User: The target is an archaeal PadR-family transcription regulator: MTRAVNERMVKSFLDLFVLSLLDNGGKHGYEIMRELKVQTGAHIGAGTLYPLLYELEERRLVAGEWMSPTRRSRRVYRITDQGERYRDQSFQGIDRLLKTSTSNSNH
The starting antibody Fv, numbered sequentially along each chain, is: VH: QVQLQQSGPRLVRPSQTLSLTCAISGDSIDDDFVAYSWIRQSPSRGLEWLGRTYSEIDQLNEYAVSVKSRITVNPDTSRNQFTLQLNSVTPEDTALYYCARGDQDLPPGVLDYWGQGTLVTVSS VL: QSALTQPASVSGSPGQSITISCTGTSSDVGAVVFSTWYQQHPDKAPKVLLYYNSNPWSGVSSRFSGSKSGNTASLTISGLQAEDQADYHCSSGAGEGNHVFGGGTKLTVL

Predicted starting complex, target first:
Amino acid sequence: MTRAVNERMVKSFLDLFVLSLLDNGGKHGYEIMRELKVQTGAHIGAGTLYPLLYELEERRLVAGEWMSPTRRSRRVYRITDQGERYRDQSFQGIDRLLKTSTSNSNH
Amino acid sequence: QVQLQQSGPRLVRPSQTLSLTCAISGDSIDDDFVAYSWIRQSPSRGLEWLGRTYSEIDQLNEYAVSVKSRITVNPDTSRNQFTLQLNSVTPEDTALYYCARGDQDLPPGVLDYWGQGTLVTVSS
Amino acid sequence: QSALTQPASVSGSPGQSITISCTGTSSDVGAVVFSTWYQQHPDKAPKVLLYYNSNPWSGVSSRFSGSKSGNTASLTISGLQAEDQADYHCSSGAGEGNHVFGGGTKLTVL
Repeated sequence: MTRAVNERMVKSFLDLFVLSLLDNGGKHGYEIMRELKVQTGAHIGAGTLYPLLYELEERRLVAGEWMSPTRRSRRVYRITDQGERYRDQSFQGIDRLLKTSTSNSNH
Repeated sequence: QVQLQQSGPRLVRPSQTLSLTCAISGDSIDDDFVAYSWIRQSPSRGLEWLGRTYSEIDQLNEYAVSVKSRITVNPDTSRNQFTLQLNSVTPEDTALYYCARGDQDLPPGVLDYWGQGTLVTVSS
Repeated sequence: QSALTQPASVSGSPGQSITISCTGTSSDVGAVVFSTWYQQHPDKAPKVLLYYNSNPWSGVSSRFSGSKSGNTASLTISGLQAEDQADYHCSSGAGEGNHVFGGGTKLTVL
């Protein structure tokens, strides 16, 4: 898979990648950007990531919490039960679409 | 107390490169929870964010679309400072330039400490 | 030209309350998601007042409050004082790597 295709896939499913990164506990936004870059090679800037985090929080798929008012009020995000269900259902849907495409190509 | 001290030329000729430096005291450019930005202000454009650098991971640098082809922001961890380079300047780049520290967990990057400002004039 | 629209000026008398609006000009490049408000006195750099739509920055008076409704953020200053006379800027994120600022609002305290 080329680097360009990898970046397109990461951006297309960014909500699912972010929800997956939160499996191991809460992270603040800089950590999420850093881990996306390290794990996928994709550069997802703050101007893309933070609006998504807001949207995920509005949909109750993540929960944000202010951790330290004495250190500029850091906000830590964690996945909710609803977020886990959304992610798992979405991956099931993607898997089904890929199988349909493969089956069709055999004819 | 965190202080940002700016330096650099105040007059730059068209087509040249504008270069400014921001020295940080009372904090470290290596801090994982901050990024350092350049902002400019003019009567016609108001405040305009130009770009920022993350000292630990340079490939996370971000630039405003309006200047992306001409701008570089570089950290210098050994001197606890960062720089702005803006290439191919025109008179429309005349502005009051600020450096600022941003909290990276607070979009769009809350800019909590600012330098004193450097008025840069681009003219013949 | 600004992706965020603010009134150019507002005025009020000491003790009154005023509200400054900040409205995105587009749902994709001018969206107001997380607004930040800055106060700027003449010949000074901006200072943070509010972040994340409504949270006060450390040391900021409770006279400053904020809200967001749809694509509009609002800054309210209650109990106006002479030292509140300044420029006020809103900002928000817009697309990859961009900050956007409003055009600024000059507050005059009469």
What is the site like?

Reply: Its helices carry Y30, M33, R34, Y50 and Y54, its strands W66, R74 and R75, and its loops H28 and H43. I label binder residues heavy or light; unlabelled ones are the target's. All structures and binding changes here are computed predictions, not observations.

User: Should heavy Q104F/L106I bind worse than the start?

Reply: No, it is predicted to bind better and becomes the running best. The start has no reliable pose. Now, in CDR-H3, heavy F104 rests against Y30, M33, A46 and Y50, its backbone hydrogen-bonding to Y50, while heavy I106 meets W66. Hydrophobic side chains plausibly suit this aromatic surface, though neither swap is tested alone.

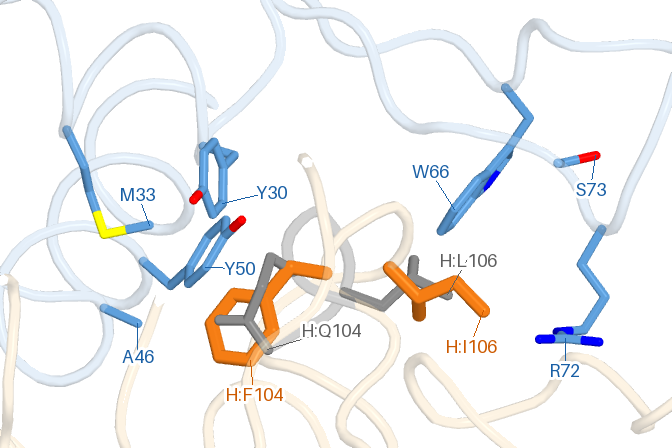
Heavy Q104F/L106I with Y30, M33, Y50 and W66; old side chains are gray, new ones orange and target residues blue. Dashes in these pictures mark polar contacts in a single prediction; the text follows the consensus of the predictions, so the two can differ.

User: What happens with heavy P107I?

Reply: Predicted binding deteriorates. The proline nestles against Y50, W66 and R75, whereas isoleucine finds no lasting contact. The ring may both fit there and shape the loop.

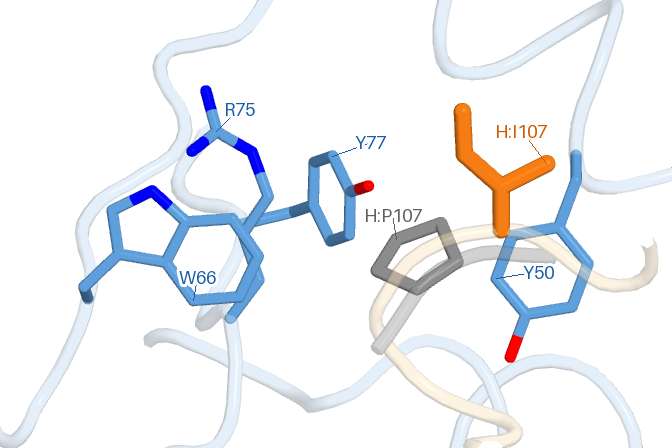
Heavy P107I with Y50, W66, R75 and Y77.

User: Does heavy F104W loosen the hold?

Reply: Yes, the modelled hold is reduced. Phenylalanine's fit among Y30, M33, A46 and Y50 gives way to an uncertain pose, perhaps because tryptophan is too bulky.

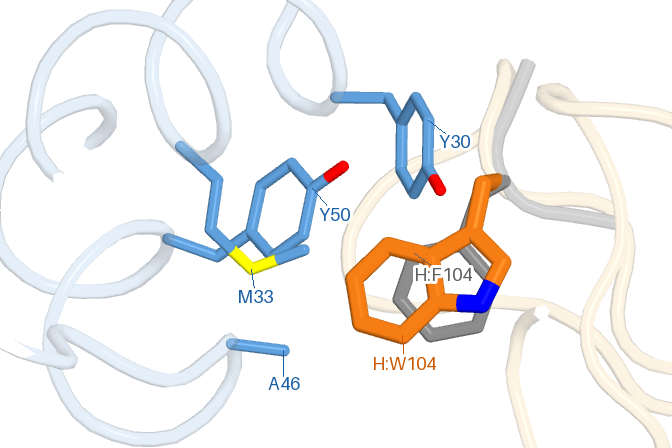
Heavy F104W with Y30, M33, A46 and Y50.

User: Any benefit from light Y52R?

Reply: None; it is a predicted liability. This CDR-L2 tyrosine lies against W66 and R75 and hydrogen-bonds to E57 and R75. Arginine keeps W66 and bonds to the T70 backbone, but the pose shifts and CDR-H3 loses contacts with R75. A positive charge may sit poorly beside R75.

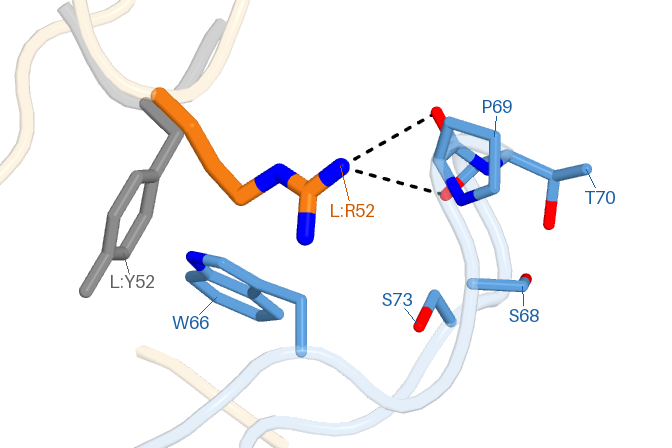
Light Y52R with W66 and T70, the old binder overlaid on the new pose.

User: Heavy P108I: keep, cut or indifferent?

Reply: Cut; computed binding worsens. The proline touches Y50, and the mutant cannot be placed reliably. Its rigidity may help organize CDR-H3.

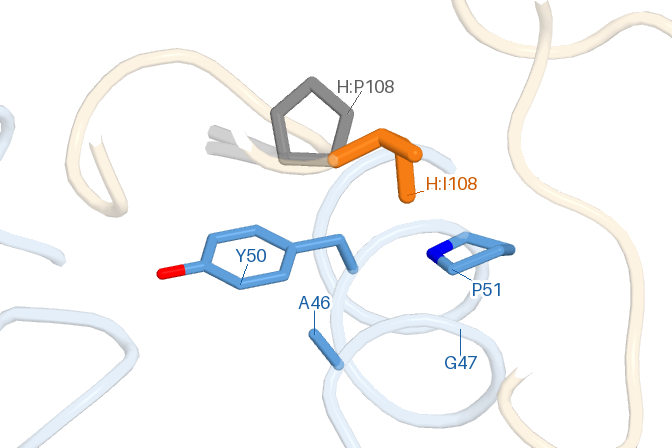
Heavy P108I with A46, G47, Y50 and P51.

User: Should light N55K bind worse than the running best?

Reply: No, the prediction is better, so it carries forward. In CDR-L2, asparagine only grazes W66, while lysine lies against it, probably helped by its longer carbon chain. Heavy E56 also gains a salt bridge with R34, and heavy I57 meets Y30 and M33.

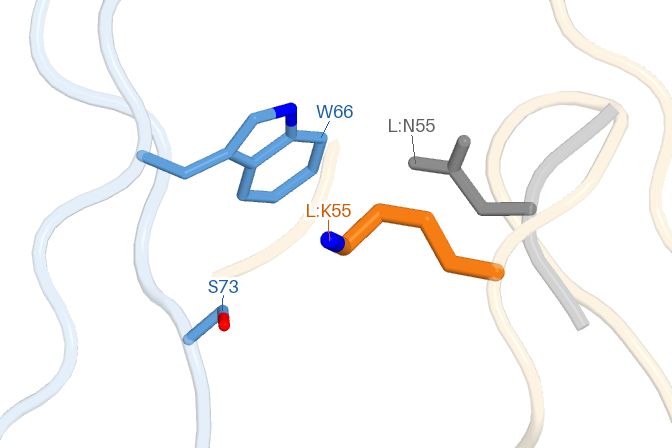
Light N55K with W66 and S73.

User: What does heavy F33Q/P108V do?

Reply: Predicted binding deteriorates sharply. In CDR-H1, glutamine contacts R74 instead of H28, Y30 and E31, while valine loses proline's Y50 contact. The R34 salt bridge goes too. Losing this proline may again matter, but the swaps cannot be separated.

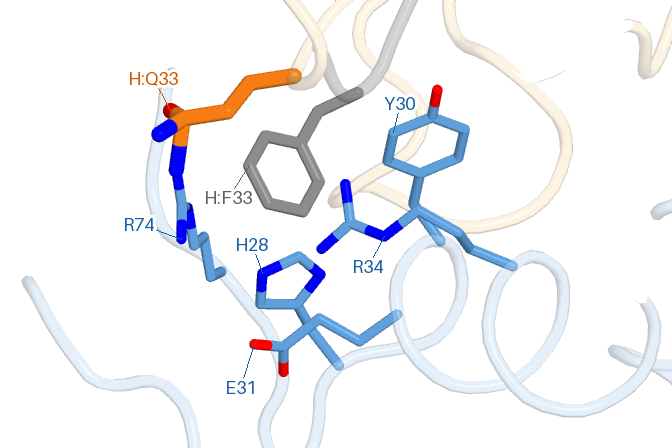
Heavy F33Q with H28, Y30, E31 and R74.

User: Does heavy Q59L with light K55M/G97S weaken the hold?

Reply: Yes, the modelled hold is greatly reduced. Heavy Q59 in CDR-H2 brushes R3 and H43; leucine reaches K37 and bonds through its backbone to H43. But light M55 loses W66, and light S97 loses glycine's faint touch on A46 and G47. The pose shifts, and no single swap can be blamed.

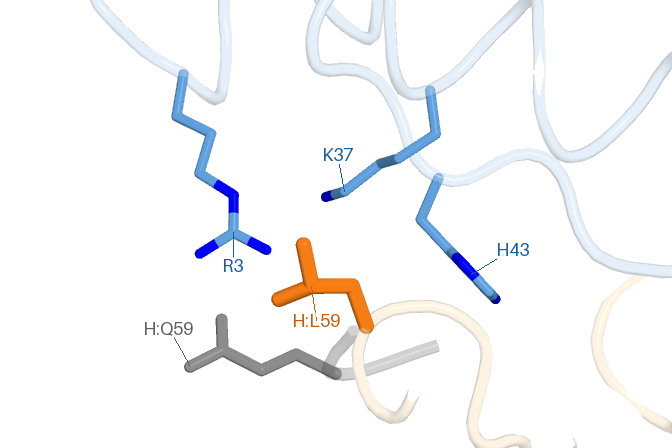
Heavy Q59L with R3, K37 and H43.

User: Any benefit from heavy E56L?

Reply: Yes, a predicted benefit, making this mutant the running best. This CDR-H2 position trades its R34 salt bridge for a backbone hydrogen bond to Y30. Heavy V34 and heavy D105 also gain bonds to Y30, although heavy F104 loses its packing against Y50. The gain may come from the loops resettling around Y30.

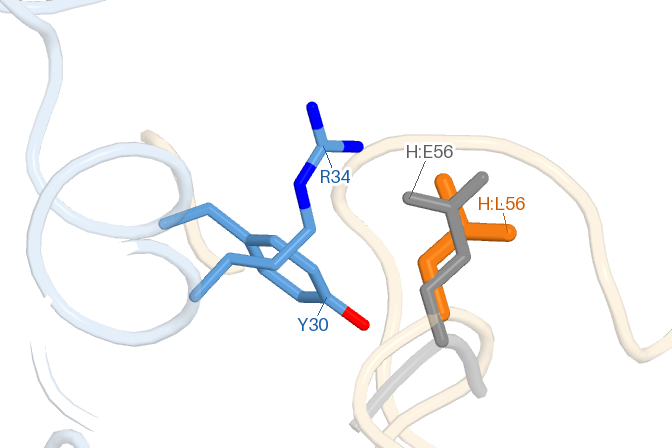
Heavy E56L with Y30 and R34.

User: Light G97D: keep, cut or indifferent?

Reply: Cut; computed binding worsens. This CDR-L3 glycine skims G47 and T48, while aspartate makes no stable contact. Heavy D105 loses contacts with H28 and Y30, and heavy I106 leaves W66, suggesting an indirect cost.

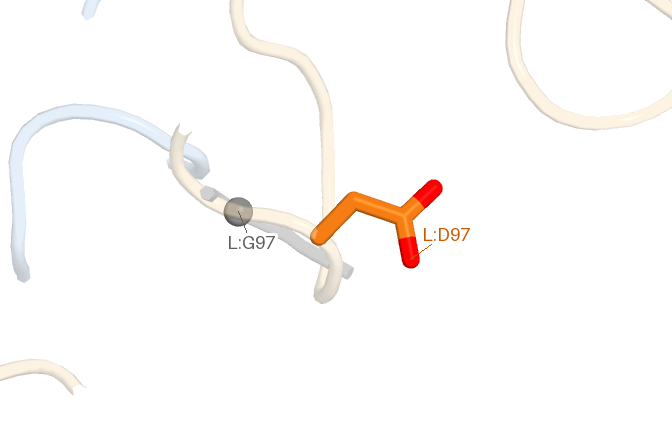
Light G97D, the old binder overlaid on the new pose, with no target residue near enough to draw.

User: Should heavy V34T/D105P bind worse than the running best?

Reply: Yes, it is predicted to be far worse, with no dependable pose. Heavy V34 offers a backbone bond to Y30. Heavy D105 salt-bridges R74 and hydrogen-bonds to H28 and the backbones of Y30 and R75. Proline lacks both the charge and a backbone NH, making it the likelier cause, though it is not tested alone.

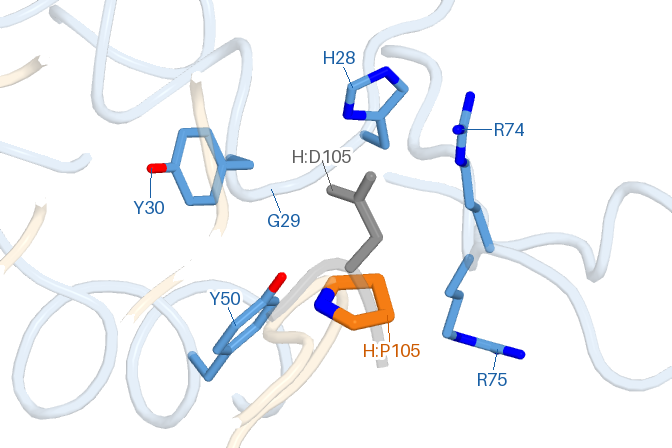
Heavy D105P overlaid on the earlier pose, with H28, Y30, R74 and R75.

User: What happens with heavy F104R plus light F34W/Y52T?

Reply: Predicted binding falls steeply, and no convincing pose remains. Aromatic contacts are disturbed together: heavy F104 on A46, light F34 on Y50 and Y54, and light Y52 on W66 and R75. Each swap's share is unknown.

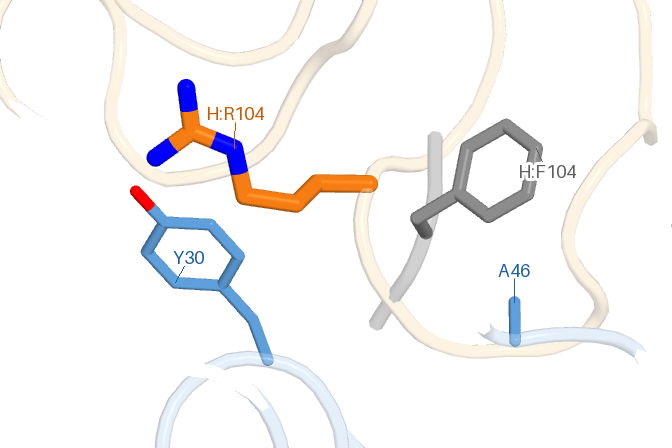
Heavy F104R with Y30 and A46.

User: Does heavy V34L reduce the hold?

Reply: No, the modelled hold is about the same, and valine stays. Both residues bond to Y30 through the CDR-H1 backbone, which may explain the tolerance.

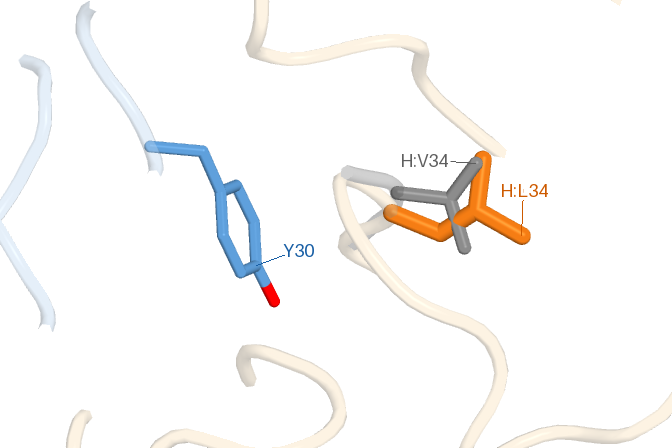
Heavy V34L with Y30.

User: Any benefit from heavy I57L?

Reply: None; it is a predicted liability. This CDR-H2 isoleucine spans Y30, M33, R34 and K37; leucine keeps only Y30 and R34. Heavy L60 also leaves I44 and G45. Where the side chain branches seems to matter against this helix.

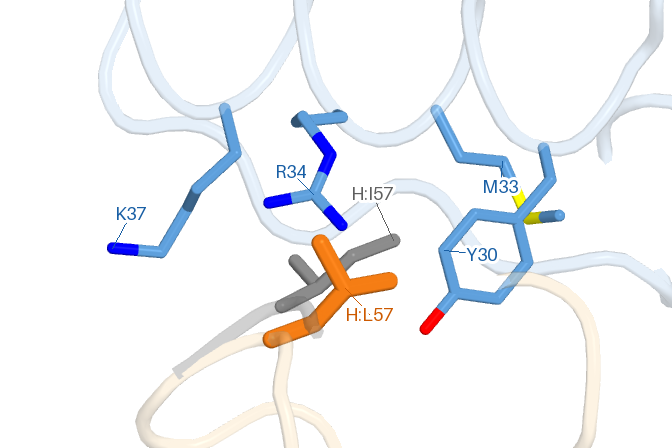
Heavy I57L with Y30, M33, R34 and K37.

User: Heavy F33G with light V33Y/G93L: keep, cut or indifferent?

Reply: Keep; computed binding improves, giving a new running best. Heavy G33 merely grazes Y30, where phenylalanine covers H28, Y30 and R74. However, light Y33 in CDR-L1 adds P51 to valine's Y54 contact, and light L93 in CDR-L3 reaches G47 and P51, which glycine does not. The added packing plausibly outweighs the loss, though credit belongs to the set.

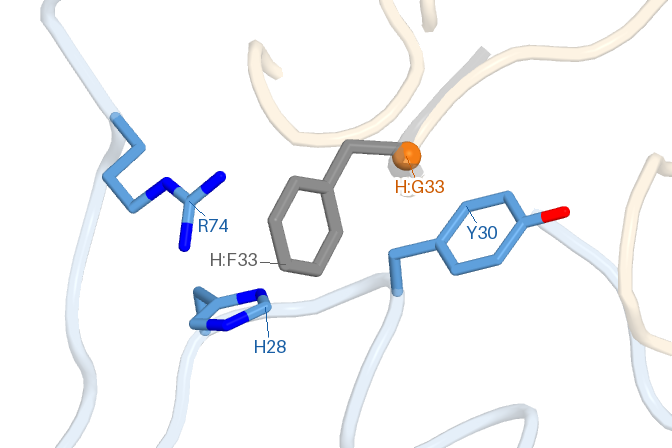
Heavy F33G with H28, Y30 and R74.

User: On this background, should light G97D bind worse?

Reply: No, it is predicted to bind about the same, so glycine stays. Aspartate gives up faint contacts with G47 and P51, this time without losses elsewhere. Its cost apparently depends on the surrounding residues.

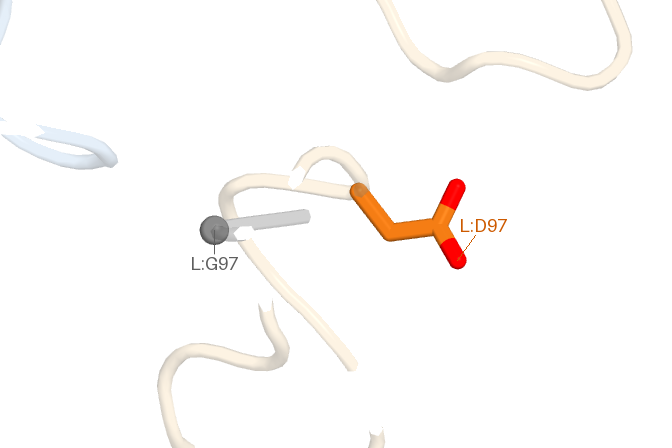
Light G97D, the old binder overlaid on the new pose, with no target residue in drawing range.

User: What happens with heavy S55L plus light S54T/G95S?

Reply: Predicted binding deteriorates. Heavy S55 in CDR-H2 hydrogen-bonds to Y30 through side chain and backbone; leucine hardly reaches it. Heavy I57 leaves Y30 and M33, although heavy D58 gains a salt bridge with K37. Neither light position makes stable contact before or after, so the heavy swap is the likelier cause.

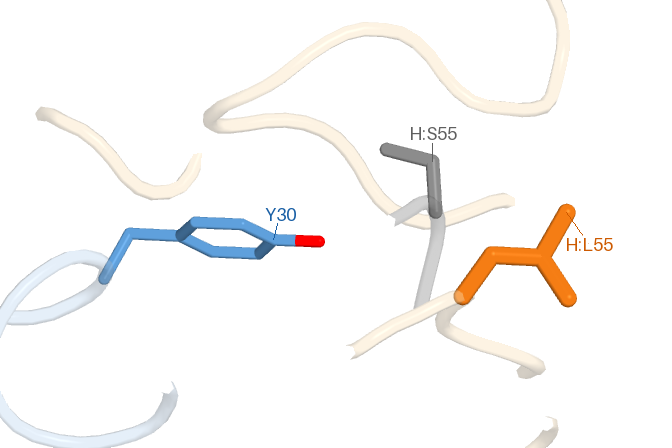
Heavy S55L with Y30.

User: Which design is best overall?

Reply: The one carrying heavy F33G/E56L/Q104F/L106I and light V33Y/N55K/G93L. It has a confidently modelled interface and is predicted to bind far better than the start: VH: QVQLQQSGPRLVRPSQTLSLTCAISGDSIDDDGVAYSWIRQSPSRGLEWLGRTYSLIDQLNEYAVSVKSRITVNPDTSRNQFTLQLNSVTPEDTALYYCARGDFDIPPGVLDYWGQGTLVTVSS VL: QSALTQPASVSGSPGQSITISCTGTSSDVGAVYFSTWYQQHPDKAPKVLLYYNSKPWSGVSSRFSGSKSGNTASLTISGLQAEDQADYHCSSLAGEGNHVFGGGTKLTVL

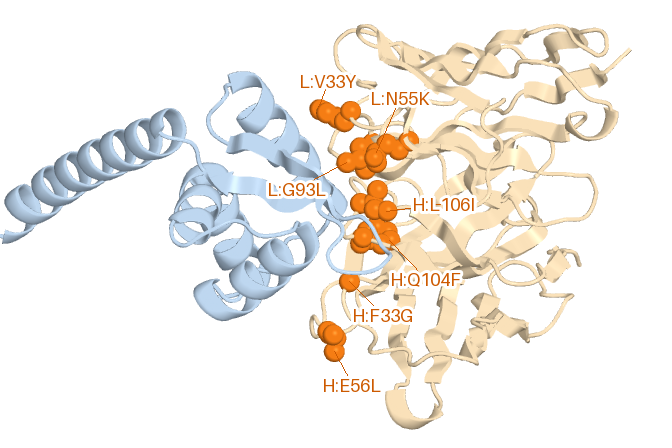
The final complex, target pale blue and binder pale orange, with side chains changed from the start as orange spheres.

User: What does this target want from a binder?

Reply: The predictions favor a CDR-H3 with phenylalanine at heavy 104 beside A46, aspartate at heavy 105 for H28 and R74, isoleucine at heavy 106 on W66, and prolines at heavy 107 and 108. Around Y30, they favor aromatic heavy Y54, small polar heavy S55, branched heavy I57, and leucine over glutamate at heavy 56. Light Y52 and light K55 cover W66, while aromatic light Y33 and light F34 join hydrophobic light L93 along the helix from G47 to Y54.

They disfavor replacing those prolines, enlarging heavy F104 to tryptophan, putting arginine at light 52 or leucine at heavy 57, and combinations that strip the hydrogen bonds of heavy S55 or heavy D105.